A tyrosine on one of the target's helices sat at the edge of this binding site, offering its broad ring to whatever lay alongside. The target was a thioredoxin fold domain-containing protein from Alphaproteobacteria, and its partner was a 75-residue minibinder. Nothing was measured in a lab: every structure and every effect described here came from computer prediction.

The target: MITRRDFSLAALAAGASLPLALPRAASAATLGDDGLYKQDWFVESFLDLGDDLAEAQAAGKHFVVMFEQGGCPFCRKTHEVNLEREDYLPWMKENFAIVQLDLFGARETTDFDGEAMEERALGRRWLVNFTPTILFFPPNADAVAGKTGREAEIARIQGYLPPFYFYHFFEWVRSGAYQSEGFQRYANDRVNQLRDKGVETEDWRLS

The starting binder: MTKIYKIPRENVSIAEDKDGNVLIFADYDGKELIFSSTPEDVKAPPFTGDNTKPYKKVKIKEPKDGKYVEIEVED

The predicted pose of the binder on its target:
């Protein structure tokens, strides 16, 4: 059970201003009929995850699975803050193929070992017990073949990470740095580099 | 000294790798606290806030009712 935190967004009023008819703080993601926030660039999939990973590999992208659920505050925050950052979103679109699953969903999926089951059973199999859970996998099909997603995963995020850490978690995976160091060290080194320039992580933007 | 943080589960986020290393992000009284399960791999201060000091011990306990996360730290 998740108790809603008081961090309510400001509902946007159409306010006018000049040439600015740009969206105010409004998210570009839309809430789907299934109660999940949608990103148009997420992979549309038949949910054979081995095939999805192989397609991501062929496109030069890393494969990612994001488990969500309706009414999930951290899911909304991830979509409205992290996945709307103009500074790094183009980079994410170029480098990652993301499949969205519903932790309580009933669509048939196929795990990397060929076992078919509903989304909710897959979530249990991968020990997903919180949303959002974002799971990262090795970049090639050989590394996952015959394994469950739990066995094959590199790492996971459970909940919401502030943008600096969210971006650098993806970069830590994309760069291959996860093979030689933990994210804690990777992130700490970059926090120190930022602070050497007098910038706090809250103010960080990808330049 | 040992301190225990009791933080609503919905205010806690976790980044975990396959080797069991974790970073824990907690929104506590409007402030971001960051804990690490392997502090000797991360030089102090690794993160902003009251938890920028290295801890000798970090233990995480999630009660079965799912309402809170207990984070025990020892410096």
């Amino acid at each position: 059970m998740i108790t809603r935190r008081d961090f309510s967004l400001a509902a946007l009023a159409a306010g006018a201003s000049l040439p600015l008819a740009l969206p105010r703080a409004a998210s570009a993601a839309t809430l789907g009929d299934d109660g999940l926030y949608k990103q148009d660039w997420f992979v549309e999939s038949f949910l054979d995850l081995g095939d999805d990973l192989a397609e991501a590999q062929a496109a030069g992208k890393h494969f990612v699975v994001m488990f969500e659920q309706g009414g999930c505050p951290f899911c909304r925050k991830t979509h409205e803050v992290n996945l709307e950052r103009e500074d790094y979103l183009p980079w994410m679109k170029e480098n990652f193929a993301i499949v969205q699953l519903d932790l309580f969903g009933a669509r048939e999926t196929t795990d990397f070992d060929g076992e078919a089951m509903e989304e909710r059973a897959l979530g249990r199999r991968w020990l997903v017990n919180f949303t959002p859970t974002i799971l990262f996998f090795p970049p090639n099909a050989d590394a996952v073949a015959g394994k469950t997603g739990r066995e094959a995963e590199i790492a996971r995020i459970q909940g919401y990470l502030p943008p600096f850490y969210f971006y650098h978690f993806f970069e830590w995976v994309r760069s291959g740095a996860y093979q030689s160091e933990g994210f804690q060290r990777y992130a700490n080194d970059r926090v120190n580099q930022l602070r050497d320039k007098g910038v706090e992580t809250e103010d960080w933007r990808l330049s | 000294m040992t301190k225990i943080y009791k933080i609503p589960r919905e205010n806690v986020s976790i980044a975990e790798d396959k080797d069991g290393n974790v970073l824990i992000f907690a929104d506590y009284d409007g402030k971001e606290l960051i804990f690490s399960s392997t502090p000797e791999d991360v030089k102090a201060p690794p993160f902003t806030g009251d938890n920028t000091k290295p801890y000798k011990k970090v233990k995480i306990k999630e009660p079965k009712d799912g309402k809170y996360v207990e984070i025990e730290v020892e410096d």

That tyrosine was the target's Tyr165, and the binder's Phe25 and Ile34 both rested against it. Nearby, the binder's second strand made backbone hydrogen bonds with the target's Ile154, Arg156 and Gln158. Each step mutated the parent, meaning the best design so far. Every residue numbered above 75 belongs to the target, and the rest belong to the binder unless stated otherwise.

Carrying p.Thr48Asp, the binder in step 1 was essentially unchanged in predicted binding. Thr48, in a loop, had only grazed the target's Arg195 and Glu200, and the aspartate found no lasting partner. There was apparently little to lose, and the starting design remained the parent.

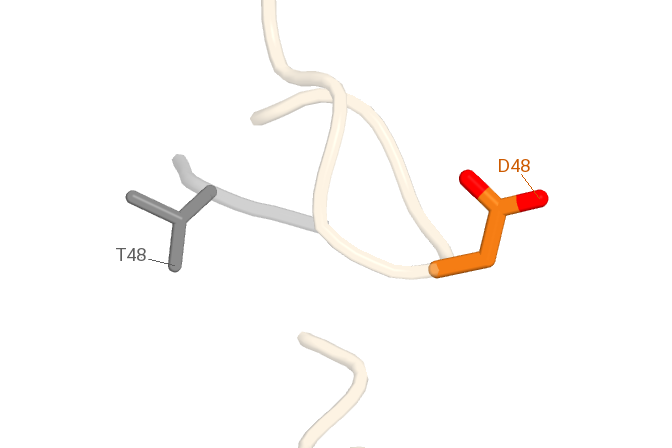
The p.Thr48Asp site, with the old side chain in gray and the new in orange; target residues, blue in these close-ups, are too distant to appear. Throughout, dashed lines are the polar contacts of just the one model drawn; the description keeps to bonds found in a majority of the models.

Once p.Thr38Ser+p.Thr48Asp was introduced in step 2, the modelled binder was neither appreciably tighter nor weaker. Removing a methyl group from loop position 38 ended a faint touch on Gln184, and Asp48 again went unpartnered. Neither mutation was kept.

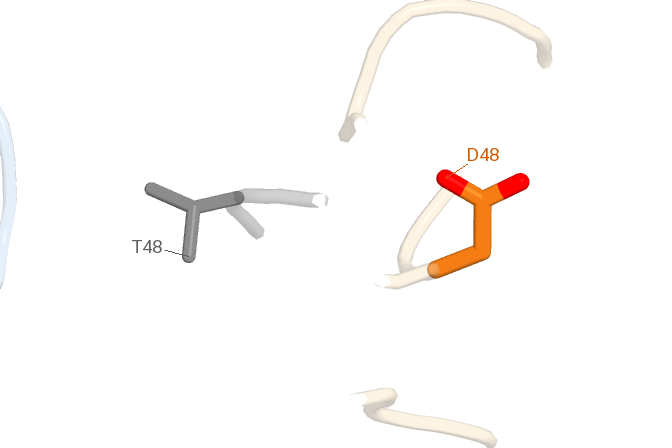
The p.Thr48Asp site with the old binder overlaid on the new pose, and no target residue near enough to draw.

In step 3, p.Asp19Lys was expected to strengthen the complex. The loop aspartate had made no regular contact, whereas the lysine hydrogen-bonded to the backbone of Tyr178 and Gln179. Its length and terminal amine probably let it reach carbonyl oxygens that a short acid could not use. The binder also repositioned, bringing Glu16 against Arg156 and taking Asp17 off Trp172. This became the parent.

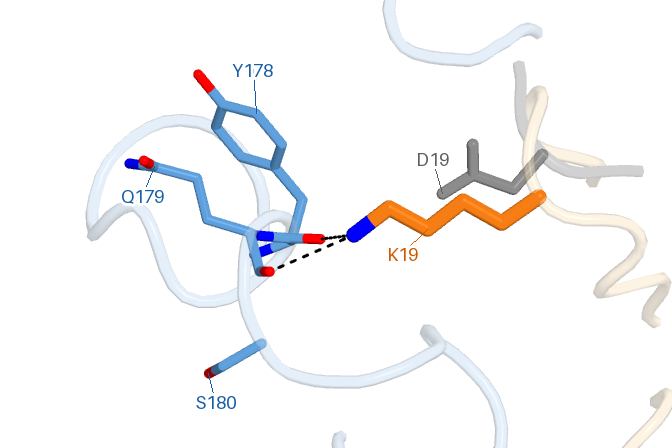
The p.Asp19Lys site beside the target's Tyr178, Gln179 and Ser180, with the old binder overlaid on the new pose.

With p.Lys19Ile+p.Phe25Leu+p.Glu32Phe, step 4 showed impaired predicted binding. Isoleucine has no side-chain donor, and the new hydrogen bonds from position 19 disappeared. Leu25 still met Leu161, Pro162 and Tyr165, while Phe32, on the fourth strand, reached Pro162 in an altered pose. The lost bonds may have mattered, but the three effects could not be separated. The parent stayed.

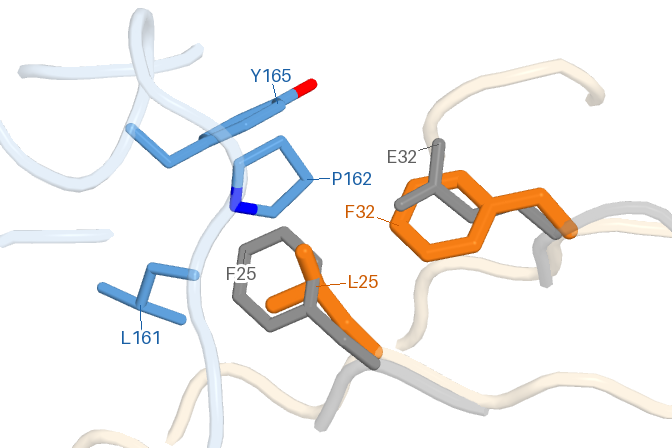
The p.Phe25Leu and p.Glu32Phe sites with the target's Leu161, Pro162 and Tyr165.

After p.Asp17Leu+p.Lys18Met went in at step 5, the binder was predicted to be far weaker, and it could no longer be placed reliably. In the parent, Asp17 lay against Ala155 at the end of the pairing strand. Lys18 bonded to the backbone of Arg150, Glu151 and Ile154. Making both residues greasy may have unsettled this polar corner, though no trustworthy structure showed how. The pair was discarded.

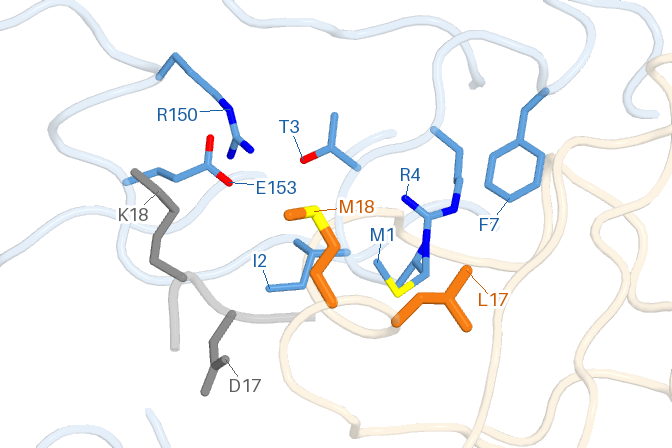
The p.Asp17Leu and p.Lys18Met sites laid onto the earlier pose, near the target's Arg150, Glu153 and N-terminal residues.

Step 6 brought p.Val22Leu+p.Pro63Asp, which was expected to strengthen the complex. The mutated residues did little to explain it: position 22, on the third strand, only brushed Gln184 before and after, and loop position 63 stayed out of contact. The binder did settle differently, with Ala15 meeting Phe183, Asp17 returning to Trp172 and Thr48 hydrogen-bonding to Asn192. Lys18 also moved away from the like charge of Arg150, giving up a hydrogen bond. Both mutations were carried forward.

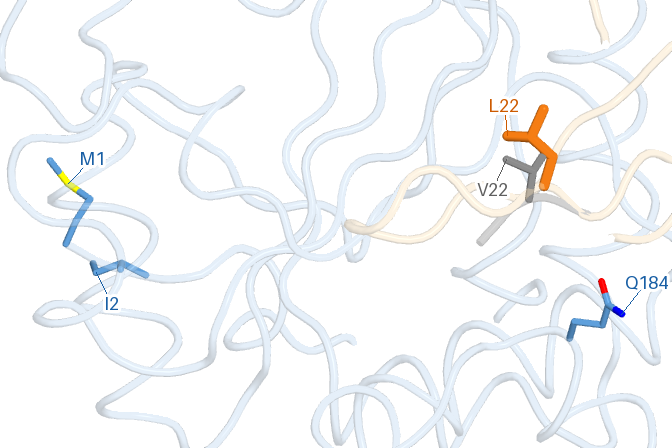
The p.Val22Leu site with the target's Met1, Ile2 and Gln184.

Carrying p.Ser13Val+p.Phe25Leu in step 7, the binder was severely impaired in modelled binding. Ser13, on the pairing strand, had hydrogen-bonded to the backbone of Tyr160. Valine added contact with Leu161 but had no hydroxyl to maintain that bond. Leu25 kept its neighbors, while Ile34 slipped off Tyr165 and Ala15 off Phe183. Either mutation could have been responsible, and neither was retained.

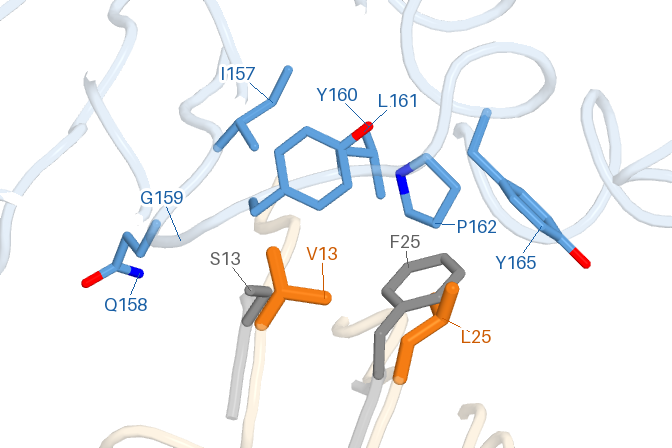
The p.Ser13Val and p.Phe25Leu sites along the target's Ile157 to Pro162, with Tyr165.

Once p.Phe25Leu was introduced alone in step 8, the binder became much weaker in the prediction. This third-strand leucine still touched Pro162 and Tyr165 but lost Leu161. Even in the earlier variants where it reached all three, it offered a smaller, branched surface, so the broad, flat ring was probably the better fit for this patch. The parent kept Phe25.

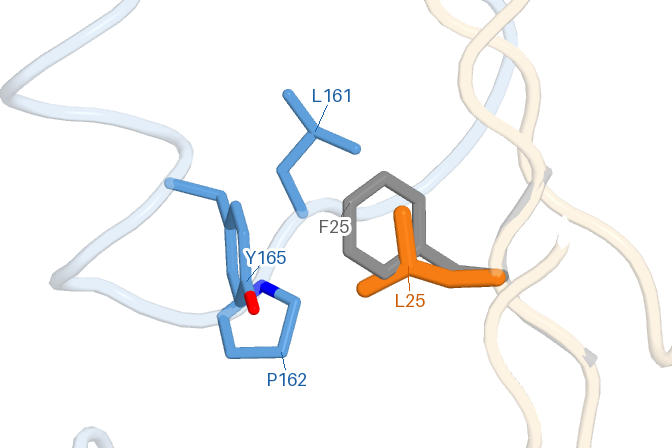
The p.Phe25Leu site facing the target's Leu161, Pro162 and Tyr165.

In step 9, p.Thr2Ile+p.Ala15Leu+p.Phe47Ile was expected to tighten the complex. Position 2 stayed away from the target. Ala15 had touched Phe169 and Phe183, and leucine extended that reach to Ile157 and Leu161, plausibly filling spare hydrophobic space beside the paired strands. In the loop, Ile47 kept the phenylalanine's contacts with Gln184 and Asn188 and added Ala187, while Pro45 gained a backbone hydrogen bond to Gln184. No single mutation could claim the gain, and all three entered the new parent.

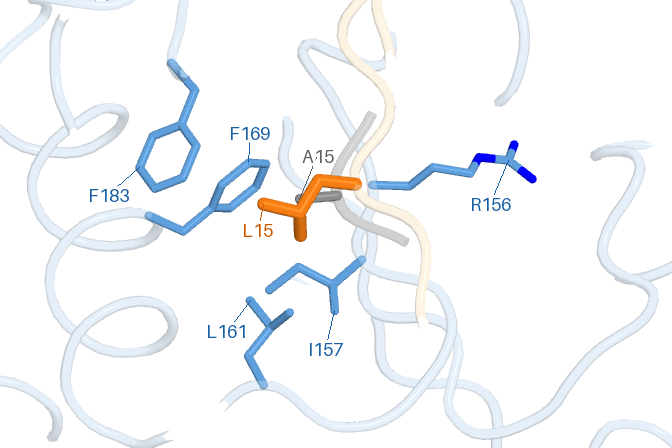
The p.Ala15Leu site among the target's Arg156, Ile157, Leu161, Phe169 and Phe183.

With p.Ser13Val+p.Leu22Lys+p.Val69Leu, predicted binding fell sharply in step 10. Val13 again traded the hydrogen bond to Tyr160 for nonpolar contact, and neither Lys22 nor Leu69 engaged the target. Phe25 lost Pro162 and Ile34 lost Tyr165, suggesting that this edge of the interface had loosened. The variant was dropped.

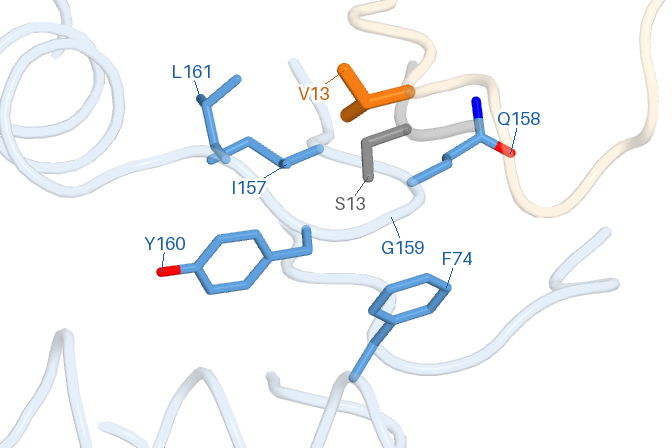
The p.Ser13Val site with the target's Phe74 and Ile157 to Leu161.

Once p.Ser13Val+p.Asp29Glu+p.Asp75Glu was introduced in step 11, the computed binder was far weaker. Both acidic swaps were conservative and lay in loops clear of the target, which cast suspicion on Val13, now against Tyr160 and Leu161 without the serine's bond. The binder moved, Phe25 and Ile34 both left Tyr165, and Glu16 approached the like-charged Glu153. The parent was unchanged.

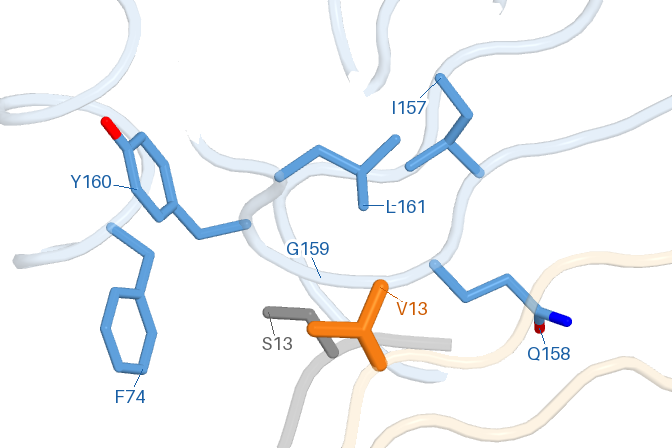
The p.Ser13Val site near the target's Gly159, Tyr160 and Leu161.

The mutation in step 12, p.Arg9Ile, was expected to weaken the complex greatly. Both the old and the new loop residue leaned on Phe130, so the local contacts did not explain the drop. Farther off, Phe25 parted from Pro162 and Ile34 from Tyr165. Arginine's length and flat, charged tip may have seated the binder in a way that a short, branched residue could not. Arg9 stayed.

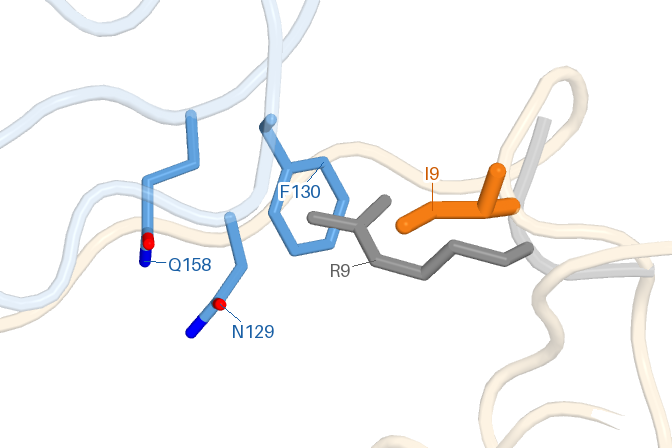
The p.Arg9Ile site with the target's Asn129, Phe130 and Gln158.

Carrying p.Val12Ala+p.Ser13Val, the binder in step 13 was impaired in predicted binding. Val12 had skimmed the target's Phe74, Phe130 and Gln158, and alanine kept only the light touch on Gln158. Val13 lacked the bond to Tyr160, and the contacts from Phe25 to Pro162 and from Ile34 to Tyr165 vanished again. The loss was milder than in the other Val13 variants, perhaps because a smaller neighbor let the strand adjust, but the parent still stood.

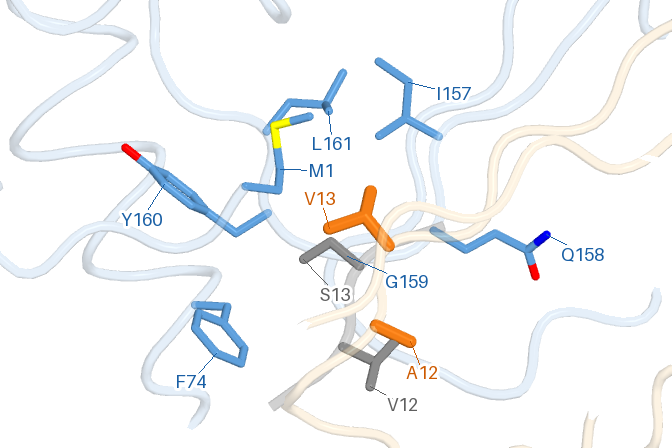
The p.Val12Ala and p.Ser13Val sites with the target's Phe74 and Ile157 to Leu161.

After p.Ser13Val+p.Ala44Phe+p.Pro46Tyr was introduced in step 14, the modelled binder became much weaker. The two aromatic loop residues did find the target's helix: Phe44 met Asn188 in place of Arg185, and Tyr46 lay against Val191 and Arg195. However, position 46 lost its backbone hydrogen bond to Asn188, and Val13 could not replace the serine's bond to Tyr160. The added surface apparently did not make up for the losses, and the variant was set aside.

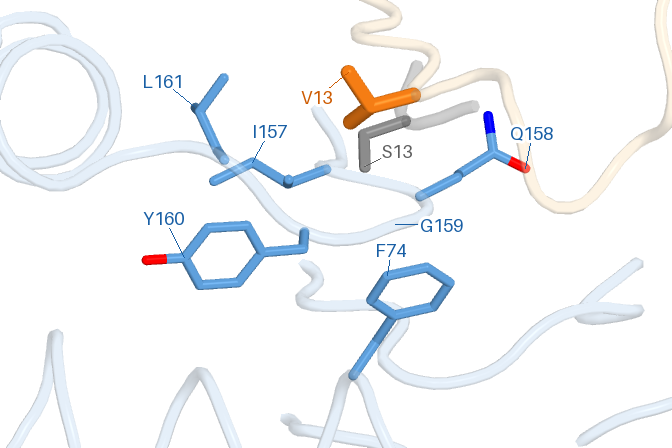
The p.Ser13Val site alongside the target's Gln158, Gly159 and Tyr160.

In step 15, p.Ile47Val was expected to weaken the complex substantially. Shorter by one carbon, valine still touched Gln184 and Asn188 but no longer reached Ala187. Backbone hydrogen bonds from Ser37 and Pro45 to Gln184, and from Lys43 to Arg185, also went. Isoleucine seemed to act as an anchor that held the surrounding loop against the helix, and it was retained.

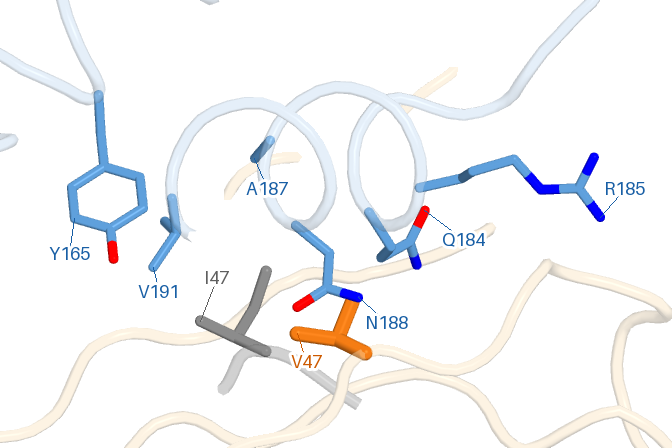
The p.Ile47Val site with the target's Gln184, Arg185, Ala187, Asn188 and Val191.

With p.Ser13Gly+p.Leu23Glu+p.Phe25Tyr in step 16, predicted binding was badly impaired, and no dependable arrangement of the complex emerged. Glycine removed the hydroxyl that bonded to Tyr160, glutamate put a charge where Leu23 had lain against Phe183, and tyrosine added a polar tip to the ring beside Leu161. Any of these could have contributed, and none was adopted.

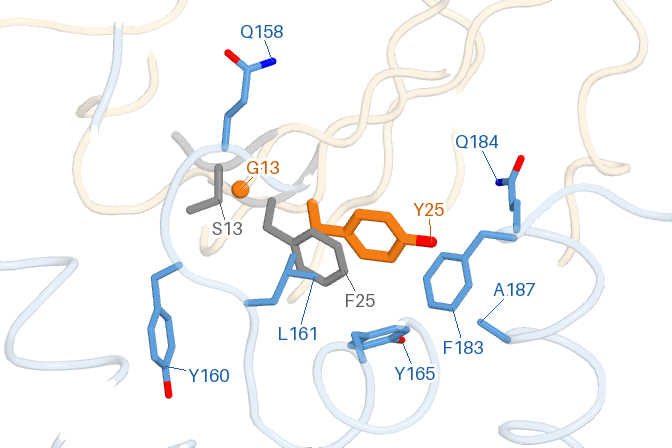
The p.Ser13Gly and p.Phe25Tyr sites with the target's Tyr160, Leu161, Tyr165 and Phe183.

Once p.Leu15Ala+p.Ile47Val+p.Pro54Lys was introduced in step 17, the binder was predicted to be weaker. Ala15 retained Phe169 and Phe183 but fell short of Ile157 and Leu161. Val47 had no lasting hold on the target, the neighboring loop lost bonds to Gln184 and Arg185, and position 54 stayed out of contact. The contacts did not explain why this cost less than p.Ile47Val alone. The parent was kept.

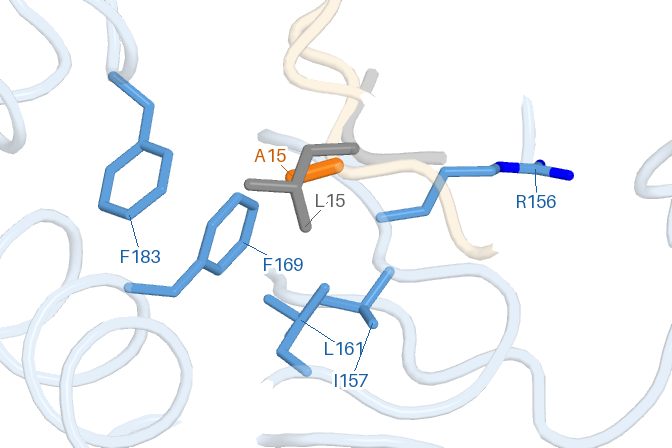
The p.Leu15Ala site among the target's Ile157, Leu161, Phe169 and Phe183.

The best design overall was therefore the one from step 9, carrying p.Thr2Ile+p.Ala15Leu+p.Asp19Lys+p.Val22Leu+p.Phe47Ile+p.Pro63Asp. Its interface was modelled with confidence, and its predicted binding was far better than the starting binder's.

Its sequence: MIKIYKIPRENVSILEDKKGNLLIFADYDGKELIFSSTPEDVKAPPITGDNTKPYKKVKIKEDKDGKYVEIEVED

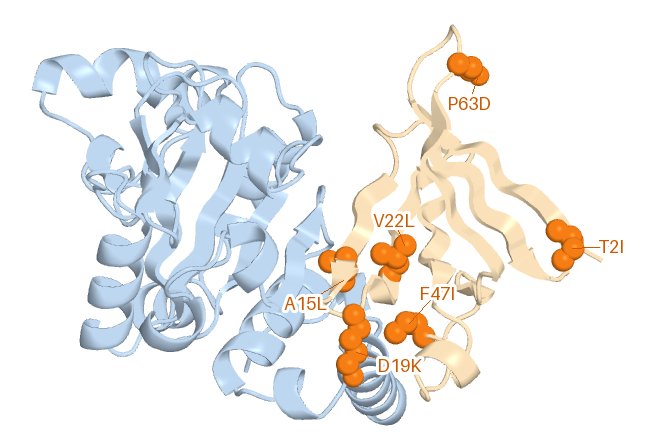
The whole final complex, with the target in pale blue, the binder in pale orange and side chains that differ from the start as orange spheres.

For this target, the predictions favored a binder strand that paired with Ile154, Arg156 and Gln158 through the backbone of positions 18, 16 and 14, with hydrophobic side chains alongside. Leu15 reached into the cluster of Ile157, Leu161, Phe169 and Phe183, although it was never tested alone. Leu23 covered Phe183, and Ile34 rested on Tyr165. Position 25 preferred phenylalanine over leucine against Leu161, Pro162 and Tyr165. A second anchor came from isoleucine at 47, whose loop hydrogen-bonded along the helix from Gln184 to Asn192.

At the edges, the predictions favored polar residues: arginine at 9 beside Phe130, and a small hydroxyl at 13 for the backbone of Tyr160. Every replacement of Ser13 fared worse, though always in company with other mutations. Lysine at 19 helped when introduced, even though its bonds were not among the final contacts. The changes to avoid were shrinking positions 25 or 47, swapping Arg9 for isoleucine, stripping the hydroxyl from position 13, and making 17 and 18 hydrophobic together.